# Reading an antibody interface with the RsbRD N-terminal domain

The starting design is an antibody Fv whose heavy chain (HC) and light chain (LC) meet over a short target loop and reach onto the helices around it. The target is an RsbT co-antagonist protein RsbRD N-terminal domain-containing protein from Chlorobiaceae, possibly just one domain of it. Every structure and binding effect here comes from computation, not measurement.

Target sequence: MSKTWERVIQENRKDILQRWHERGLGLFAEKMSAGTPVGEALADGMGMILDGFGDGGETCREGVNRLARILAVHPFRPSRSMSLFRELQTILFESASPGADRELCRERIEQITFDAFDSFMEHRELIYKLKVEESRSQMHMLLRRAGT

Starting design: VH: EVQLQESGPSLVKPSQTLSLTCSVTGDSITRKAWSWIRKFPGNKLEYMGYIDYSGSTNYHPSLKSRISITRDTSKNQHYLQLSSVTTEDTATYYCANNNLTYWGEGTLVTVSA VL: DIVLTQSPATLSVTPGDSVSLSCRASQSVSYDLHWYQQKSHESPRLLIKYASELHSGIPSRFSGSGSGTDFTLSINSVETEDFGMYFCQQMYTPNVTFGGGTKLEIK

In silico complex, binder last:
Amino acid sequence: MSKTWERVIQENRKDILQRWHERGLGLFAEKMSAGTPVGEALADGMGMILDGFGDGGETCREGVNRLARILAVHPFRPSRSMSLFRELQTILFESASPGADRELCRERIEQITFDAFDSFMEHRELIYKLKVEESRSQMHMLLRRAGT
Amino acid sequence: EVQLQESGPSLVKPSQTLSLTCSVTGDSITRKAWSWIRKFPGNKLEYMGYIDYSGSTNYHPSLKSRISITRDTSKNQHYLQLSSVTTEDTATYYCANNNLTYWGEGTLVTVSA
Amino acid sequence: DIVLTQSPATLSVTPGDSVSLSCRASQSVSYDLHWYQQKSHESPRLLIKYASELHSGIPSRFSGSGSGTDFTLSINSVETEDFGMYFCQQMYTPNVTFGGGTKLEIK
Repeated sequence: MSKTWERVIQENRKDILQRWHERGLGLFAEKMSAGTPVGEALADGMGMILDGFGDGGETCREGVNRLARILAVHPFRPSRSMSLFRELQTILFESASPGADRELCRERIEQITFDAFDSFMEHRELIYKLKVEESRSQMHMLLRRAGT
Repeated sequence: EVQLQESGPSLVKPSQTLSLTCSVTGDSITRKAWSWIRKFPGNKLEYMGYIDYSGSTNYHPSLKSRISITRDTSKNQHYLQLSSVTTEDTATYYCANNNLTYWGEGTLVTVSA
Repeated sequence: DIVLTQSPATLSVTPGDSVSLSCRASQSVSYDLHWYQQKSHESPRLLIKYASELHSGIPSRFSGSGSGTDFTLSINSVETEDFGMYFCQQMYTPNVTFGGGTKLEIK
């Protein structure tokens, strides 16, 4: 009987996380160190996704949201940000033995990617709204000063 | 880049144990599963089994009584042993990774008296 | 064991022809079906993984299709270096199996 994805991840968690974390750090134009606040936040979110991979519970959803927030505040193309989850699939396939349920893994990665896209867009929309509101506030201040 | 190379005797007598070594460079054998495959005369491929990243093994049912796959992580090598060989075990033996994306060059082993 | 039946056993073609090779599984392997090329005195070379994904470095004239039990490898405009053996392989179960092969030879 083939090992479940939860067991594959559990038994090789450190290596899978390290390899996936390196991919995430590679998104940054200048090399991002694993020990920076951003690097540690990526690893924390990635760890949560791995720990909740099999059933997509609250731990996995929180990890997805944390990654999406980090990706959304940086000037990455959405497609490049979402490709990070395809990198996880590649890493998992390389770690698994013959007979692993690869279709189940694909389905899980696809769902995680869609959830990440939704959360990513929510975070980018919020950032934009805050920037627009700040600009409007500054303009109102300037117009009131000029009226006086 | 991952590279694999088989080594061992090319001639084995019937009833003896066939022993082969797979040397891996460019990756640690503790990160992936590693497989043995053989190709018989007549172009028939047979998957023999694997050893995974934890040291657990799985063998083809027809070989389970005669096969052993082991590893030495300090040398980054894994090994195939096939006991009680007959002339029907004459084949080219390959080592490969779990996804069968990287293959060794293969080594022909002939079983004859 | 899952039996993979490849047809035809031999396919004779002229360079420039387009060809299709069939692999039929005795039971569903979902998308866990892969295609290899093996030339004389060489190791198997992965062409297509997971039914339809072109492996890195493989020319785009190779493509794969199918799912479940019926799979096809297509070569658009065969080149002289394409002649050799082609094998399908499944790892849907821990007992990995290969097809019997199709020999692609010059007409």

Numbering is sequential along each chain and follows no antibody scheme. Binder residues carry HC or LC; all others belong to the target.

The loop runs from A96 to A100 and touches CDR-H2, CDR-H3 and CDR-L3. To one side, the HC reaches K3, E11 and N12. To the other, the LC faces R86, F93, R102, E103 and R106. Each candidate is built from and compared with the parent sequence, meaning the best design so far.

## The heavy-chain contacts and the target loop

What does HC D52I + HC Y53F do? The aspartate forms a salt bridge with target K3, while the tyrosine hydrogen-bonds to E11 and rests against E11 and N12.

Result: The pair is predicted to diminish binding, and no reliable pose emerges. Removing two polar groups beside charged partners is a plausible cause, though their effects cannot be separated.

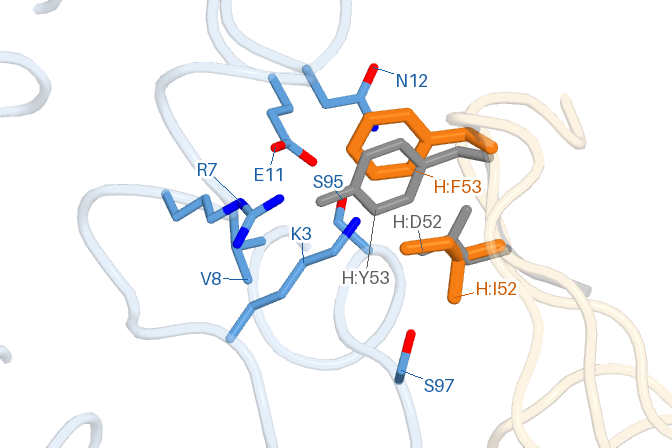
HC D52I + HC Y53F are overlaid on the parent pose near target K3, E11 and N12, with old side chains gray, new ones orange and target residues blue. Throughout, dashed lines are the polar contacts of just the one model drawn; the description keeps to bonds found in a majority of the models.

How about HC A33L + LC D32Q? The alanine only grazes target S97, and the aspartate pairs with R102.

Result: The predicted effect is negative. The binder's placement is uncertain, so crowding by leucine and loss of the charge are both only possibilities.

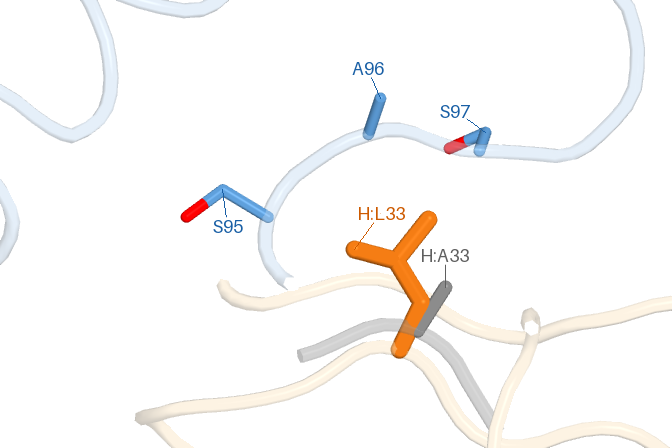
HC A33L is overlaid on the parent pose beside target S95, A96 and S97.

What follows from HC Y50S + HC Y53F + HC N98R? HC Y50 lies against target S97 and P98, HC Y53 contacts E11 and N12, and HC N98 hydrogen-bonds to the backbone of F93, E94 and A96.

Result: This candidate is predicted to diminish binding greatly and has no dependable pose. Serine may leave the loop uncovered, and arginine may be too long for the asparagine's niche.

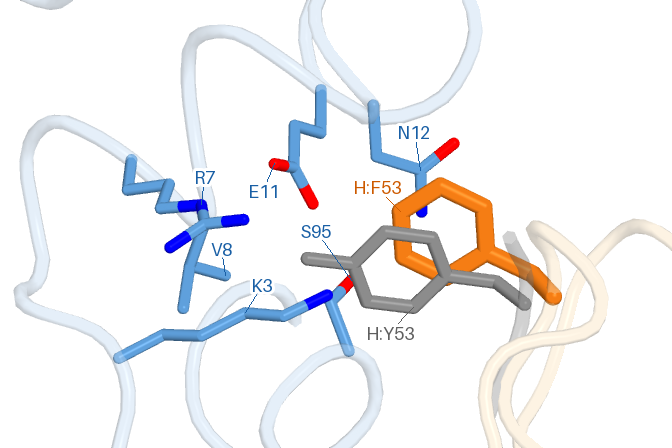
HC Y53F is overlaid on the parent pose near target E11 and N12.

What happens with LC P94L alone, where proline sits against target G99?

Result: The predicted effect is negative, and the complex cannot be placed with confidence. Leucine may be too bulky this close to the loop backbone.

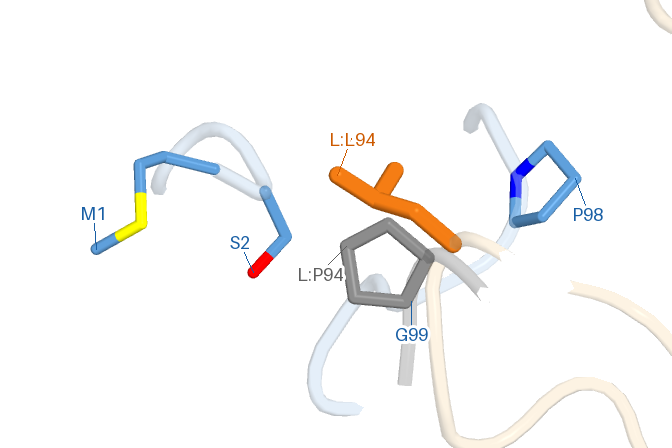
LC P94L is shown with target P98 and G99.

And HC N99L, which replaces an asparagine hydrogen-bonded to target R102?

Result: This single mutation is predicted to diminish binding sharply. No trustworthy pose is available, but leucine's side chain cannot accept a hydrogen bond and probably makes a poor neighbour for the arginine's charge.

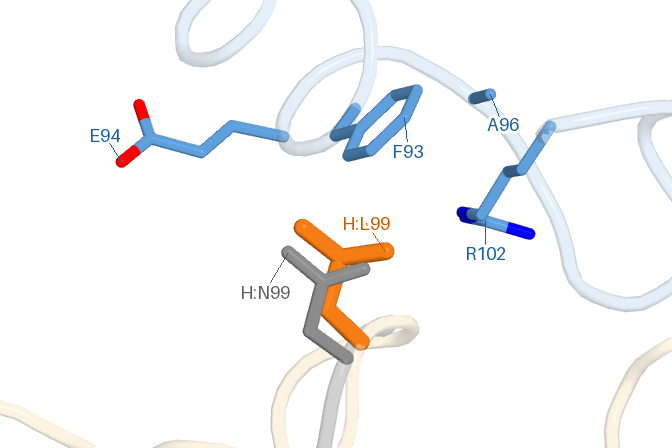
HC N99L is overlaid on the parent pose among target F93, E94, A96 and R102.

How does HC Y53W + HC N99T + LC Y31N fare? HC Y53 touches target E11 and N12, HC N99 bonds to R102, and LC Y31 leans on E103.

Result: The predicted effect is negative. With three mutations and an unsettled pose, the contacts offer no explanation.

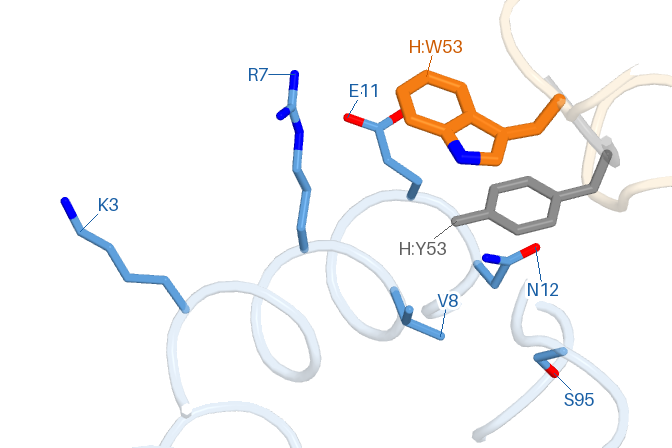
HC Y53W is shown near target R7, E11 and N12.

What about HC T57A + LC P94S? The threonine has no lasting target contact, and the proline meets G99.

Result: The predicted effect is neutral, and the parent sequence is kept. Alanine also makes no steady contact, while serine brushes P98 and G99. This suggests that LC position 94 accepts a small replacement more readily than leucine.

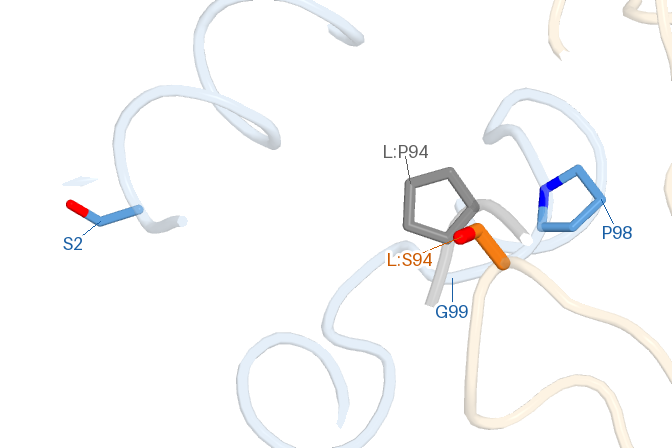
LC P94S is shown with target S2, P98 and G99.

Where does HC Y53H + LC P94L lead, changing the tyrosine at target E11 and N12 along with the proline at G99?

Result: The combination is predicted to diminish binding and yields no clear pose. LC P94L does the same alone, so histidine need not be responsible.

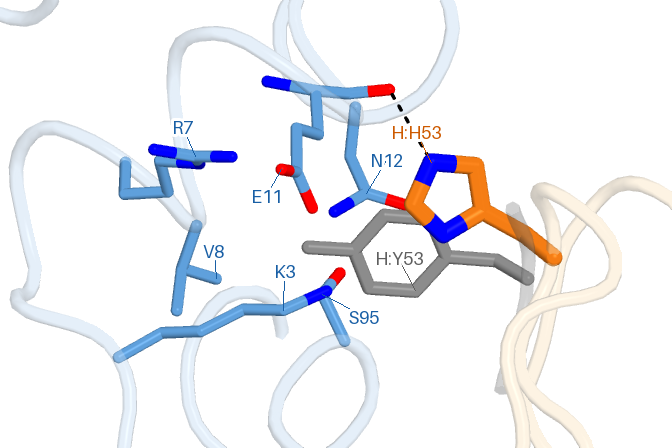
HC Y53H is shown near target E11 and N12.

## The light chain around target R102

What does LC Y50E do? This tyrosine lies against target F93 and R102 and hydrogen-bonds to the latter.

Result: It is predicted to boost binding and enters the parent sequence. Glutamate keeps contact with F93 and forms salt bridges with R102 and R106, although LC E53 loses its bridge to R106. An acid plausibly suits this pair of arginines.

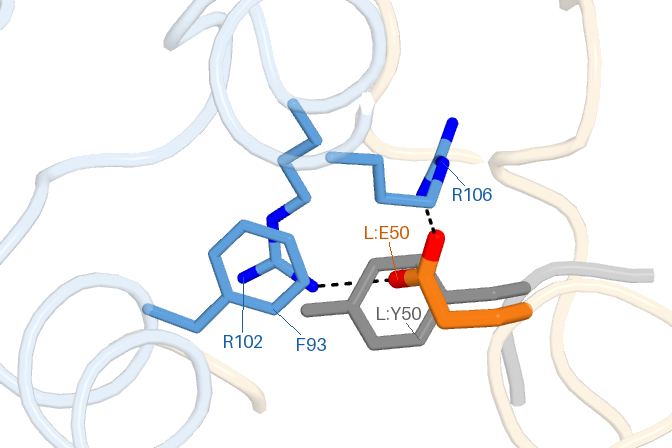
LC Y50E is shown with target F93, R102 and R106.

What comes of LC Y31R + LC M91D? In the current parent, the tyrosine rests on target R106. The methionine touches P98 and R102 and shares a backbone hydrogen bond with G99.

Result: The predicted effect is strongly positive, and both mutations are carried forward. LC R31 pairs with E103 while still lying against the like-charged R106. LC D91 retains the P98 and G99 contacts and bridges to R102, and LC D32 also regains a bridge to R102. Better charge matching is the likely reason, but neither mutation can be credited alone.

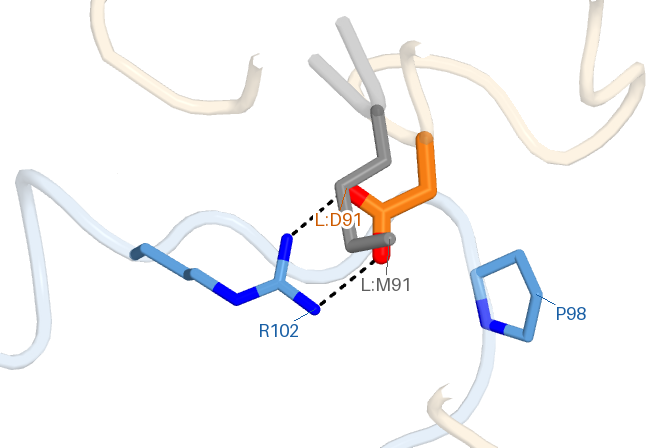
LC M91D is shown with target P98 and R102.

How does HC Y50A + LC D91N + LC P94H compare? The tyrosine covers target S97 and P98, the aspartate engages P98, G99 and R102, and the proline touches G99.

Result: Together they are predicted to diminish binding greatly. Alanine loses steady contact and histidine only skims the loop. LC N91 makes hydrogen bonds involving backbone with G99 and R102, but the bridges from LC positions 32, 50 and 91 to R102 disappear. New contacts elsewhere, including LC D32 with R106, apparently cannot offset the lost packing and charge pairing.

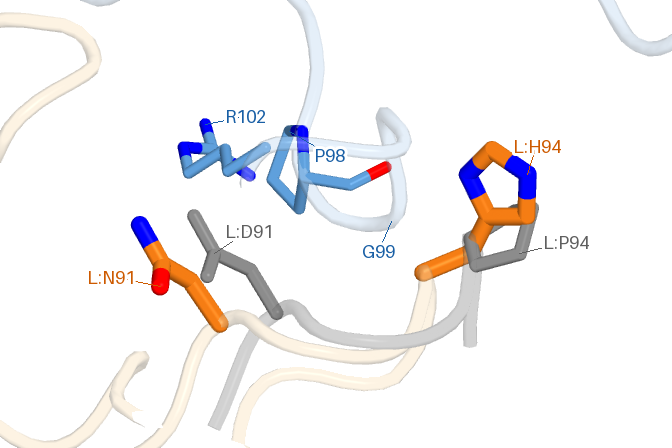
LC D91N + LC P94H are shown with target P98, G99 and R102.

What of HC S54R + LC D91E + LC T93I? The serine hydrogen-bonds to target K3, the aspartate contacts the loop and R102, and the threonine lightly touches P98 and G99.

Result: The predicted effect is strongly negative. Yet arginine bridges to E11, glutamate preserves the aspartate's contacts, and isoleucine remains peripheral. The cost may lie next door, where HC D52 loses its bridge to K3 and LC D32 its bridge to R102, perhaps displaced by the longer side chains.

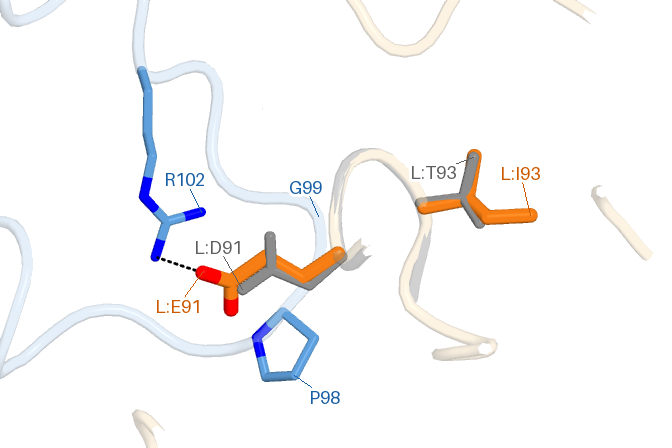
LC D91E + LC T93I are shown with target P98, G99 and R102.

What does LC D91N do by itself, removing the charge that pairs with target R102?

Result: Predicted binding is essentially unchanged, and the parent keeps aspartate. Asparagine holds the P98 and G99 contacts and makes a backbone hydrogen bond with R102. The bridges from LC positions 32, 50 and 91 to R102 again vanish, while HC D27 gains a bridge to R19 and HC S28 a hydrogen bond to D15. Either these gains compensate or the bridges matter less than they appear to. The earlier triple's large loss therefore probably involves HC Y50A, LC P94H or both.

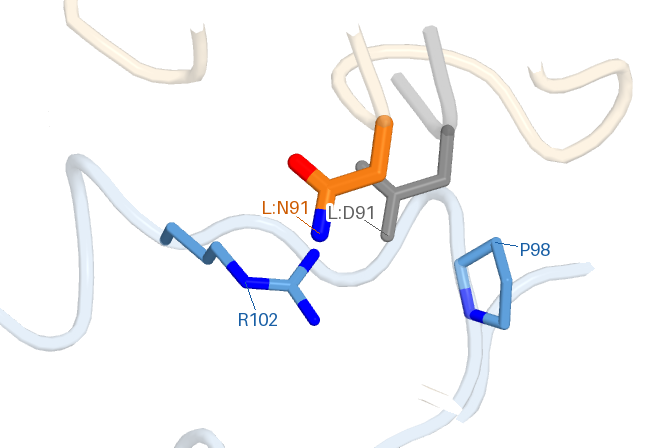
LC D91N is shown with target P98 and R102.

## Both flanks of the target loop

What is the effect of HC D52S + LC Y92L? The aspartate pairs with target K3 but sits near the like-charged E11, and the tyrosine scarcely reaches G99.

Result: The pair is predicted to diminish binding. Serine merely grazes S97, and leucine stays marginal at G99. HC S54 also loses its bond to K3, and LC D32 switches from R102 to R106. Releasing K3 may cost more than easing the repulsion gains, though the LC mutation could contribute.

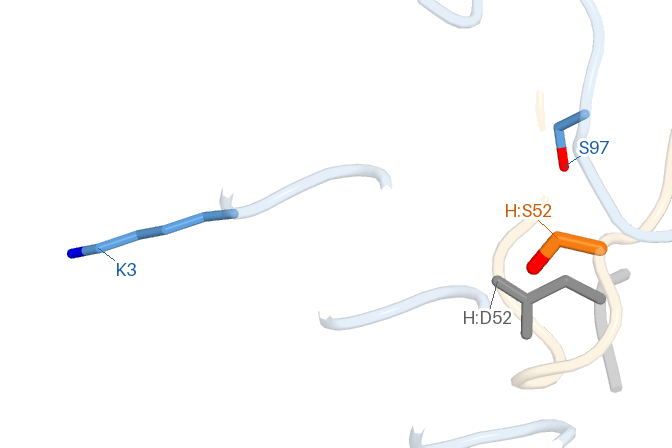
HC D52S is shown with target K3 and S97.

How about HC Y53A + HC N98I + LC E50Y? In this parent, the tyrosine touches and hydrogen-bonds to target N12, the asparagine bonds to the A96 backbone, and the glutamate meets F93 while bridging to R102 and R106.

Result: The predicted effect is positive, and all three join the parent sequence. HC A53 hardly reaches E11 and N12, HC I98 settles against S97 and P98, and the restored LC Y50 lies on F93 and R102. HC S54 gains contact with E11, and LC D91 a backbone hydrogen bond with R102. Nonpolar packing may outweigh the surrendered polar contacts. Since glutamate beats tyrosine at LC position 50 in the earlier background, either that preference depends on context or the HC mutations cover the cost.

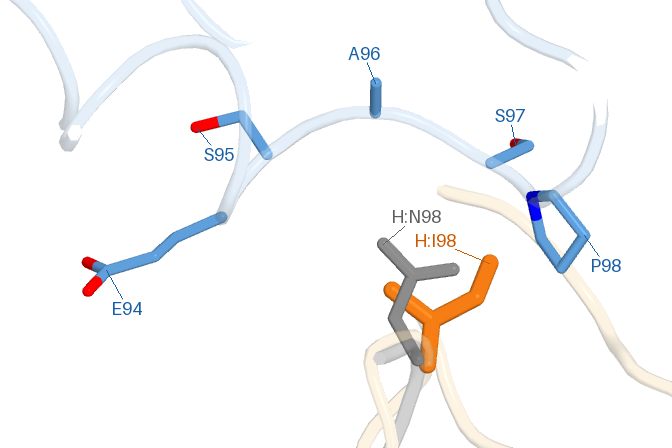
HC N98I is shown beside target A96, S97 and P98.

What happens with HC A53L + HC I98D + LC D91G? The alanine is just within reach of target E11 and N12, the isoleucine covers S97 and P98, and the aspartate engages P98, G99 and R102.

Result: This candidate is predicted to diminish binding severely, with no credible pose. A charge in place of nonpolar packing and a missing side chain beside R102 are both plausible causes, but no mutation is isolated.

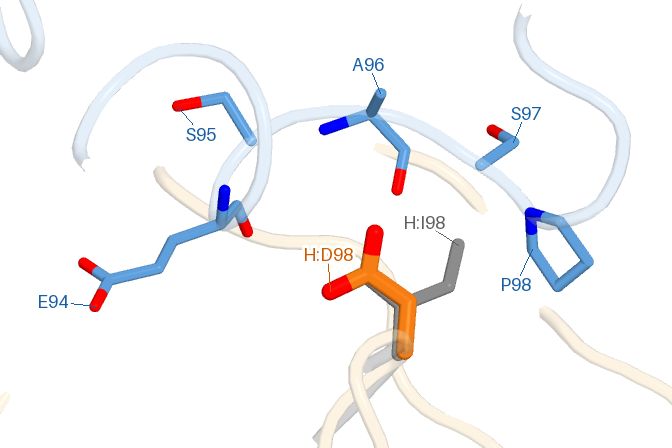
HC I98D is overlaid on the parent pose near target E94, S97 and P98.

What does LC D32N do, where aspartate both lies against target R102 and forms a salt bridge with it?

Result: The predicted effect is negative. Asparagine only brushes A100 and R102. LC Y50 gains a hydrogen bond to R102, but LC D91 loses its bridge and backbone bond there, and LC S30 lets go of E103. The acid at LC position 32 seems to help organize its neighbours.

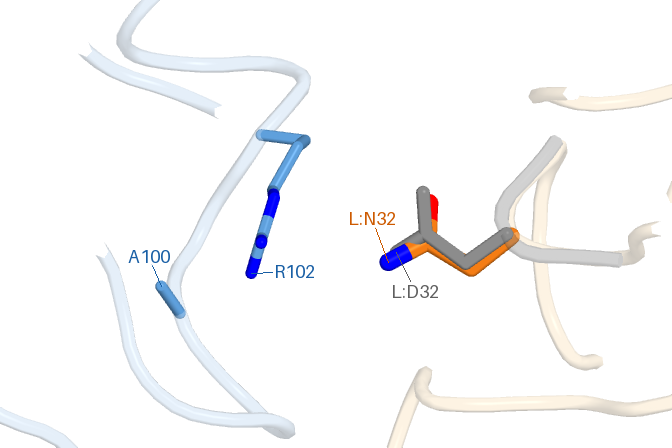
LC D32N is shown with target A100 and R102.

## The whole interface

The best design carries HC Y53A + HC N98I + LC Y31R + LC M91D, with LC position 50 back at its original tyrosine. Relative to the start, this set is predicted to boost binding greatly, and its interface is modelled with confidence.

Final design: VH: EVQLQESGPSLVKPSQTLSLTCSVTGDSITRKAWSWIRKFPGNKLEYMGYIDASGSTNYHPSLKSRISITRDTSKNQHYLQLSSVTTEDTATYYCANINLTYWGEGTLVTVSA VL: DIVLTQSPATLSVTPGDSVSLSCRASQSVSRDLHWYQQKSHESPRLLIKYASELHSGIPSRFSGSGSGTDFTLSINSVETEDFGMYFCQQDYTPNVTFGGGTKLEIK

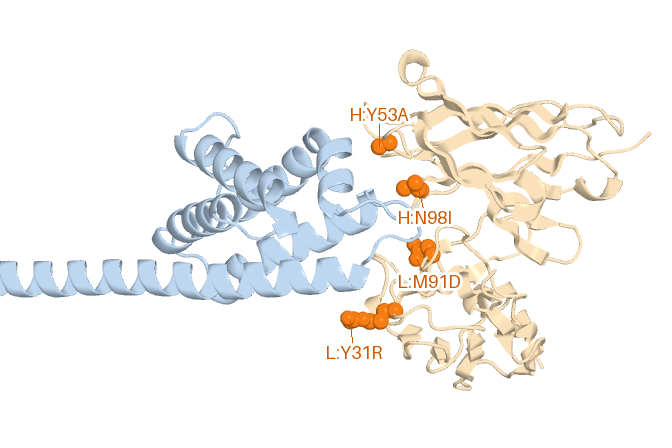
The final complex shows the target in pale blue and the binder in pale orange, with side chains that differ from the start as orange spheres.

The predictions favor a binder that packs around target P98 and matches the charges on either side. HC Y50, HC I98 and LC V96 supply aromatic and aliphatic surface for the loop, while a compact proline or serine suits LC position 94 beside G99.

At R102, they favor aspartate at LC position 32 and a short polar residue, aspartate or asparagine, at LC position 91. Around this centre, LC R31 and LC S30 meet E103, LC E53 pairs with R86, and HC D52 and HC S54 hold K3. LC position 50 covers F93 with either tyrosine or glutamate, and the best design needs no aromatic ring at HC position 53.

The clearest things to avoid, each tested alone, are leucine at HC position 99 or LC position 94 and asparagine at LC position 32. Combined mutations also caution against shrinking HC Y50, removing the acid at HC position 52, putting a charge at HC position 98, or using glutamate or glycine at LC position 91.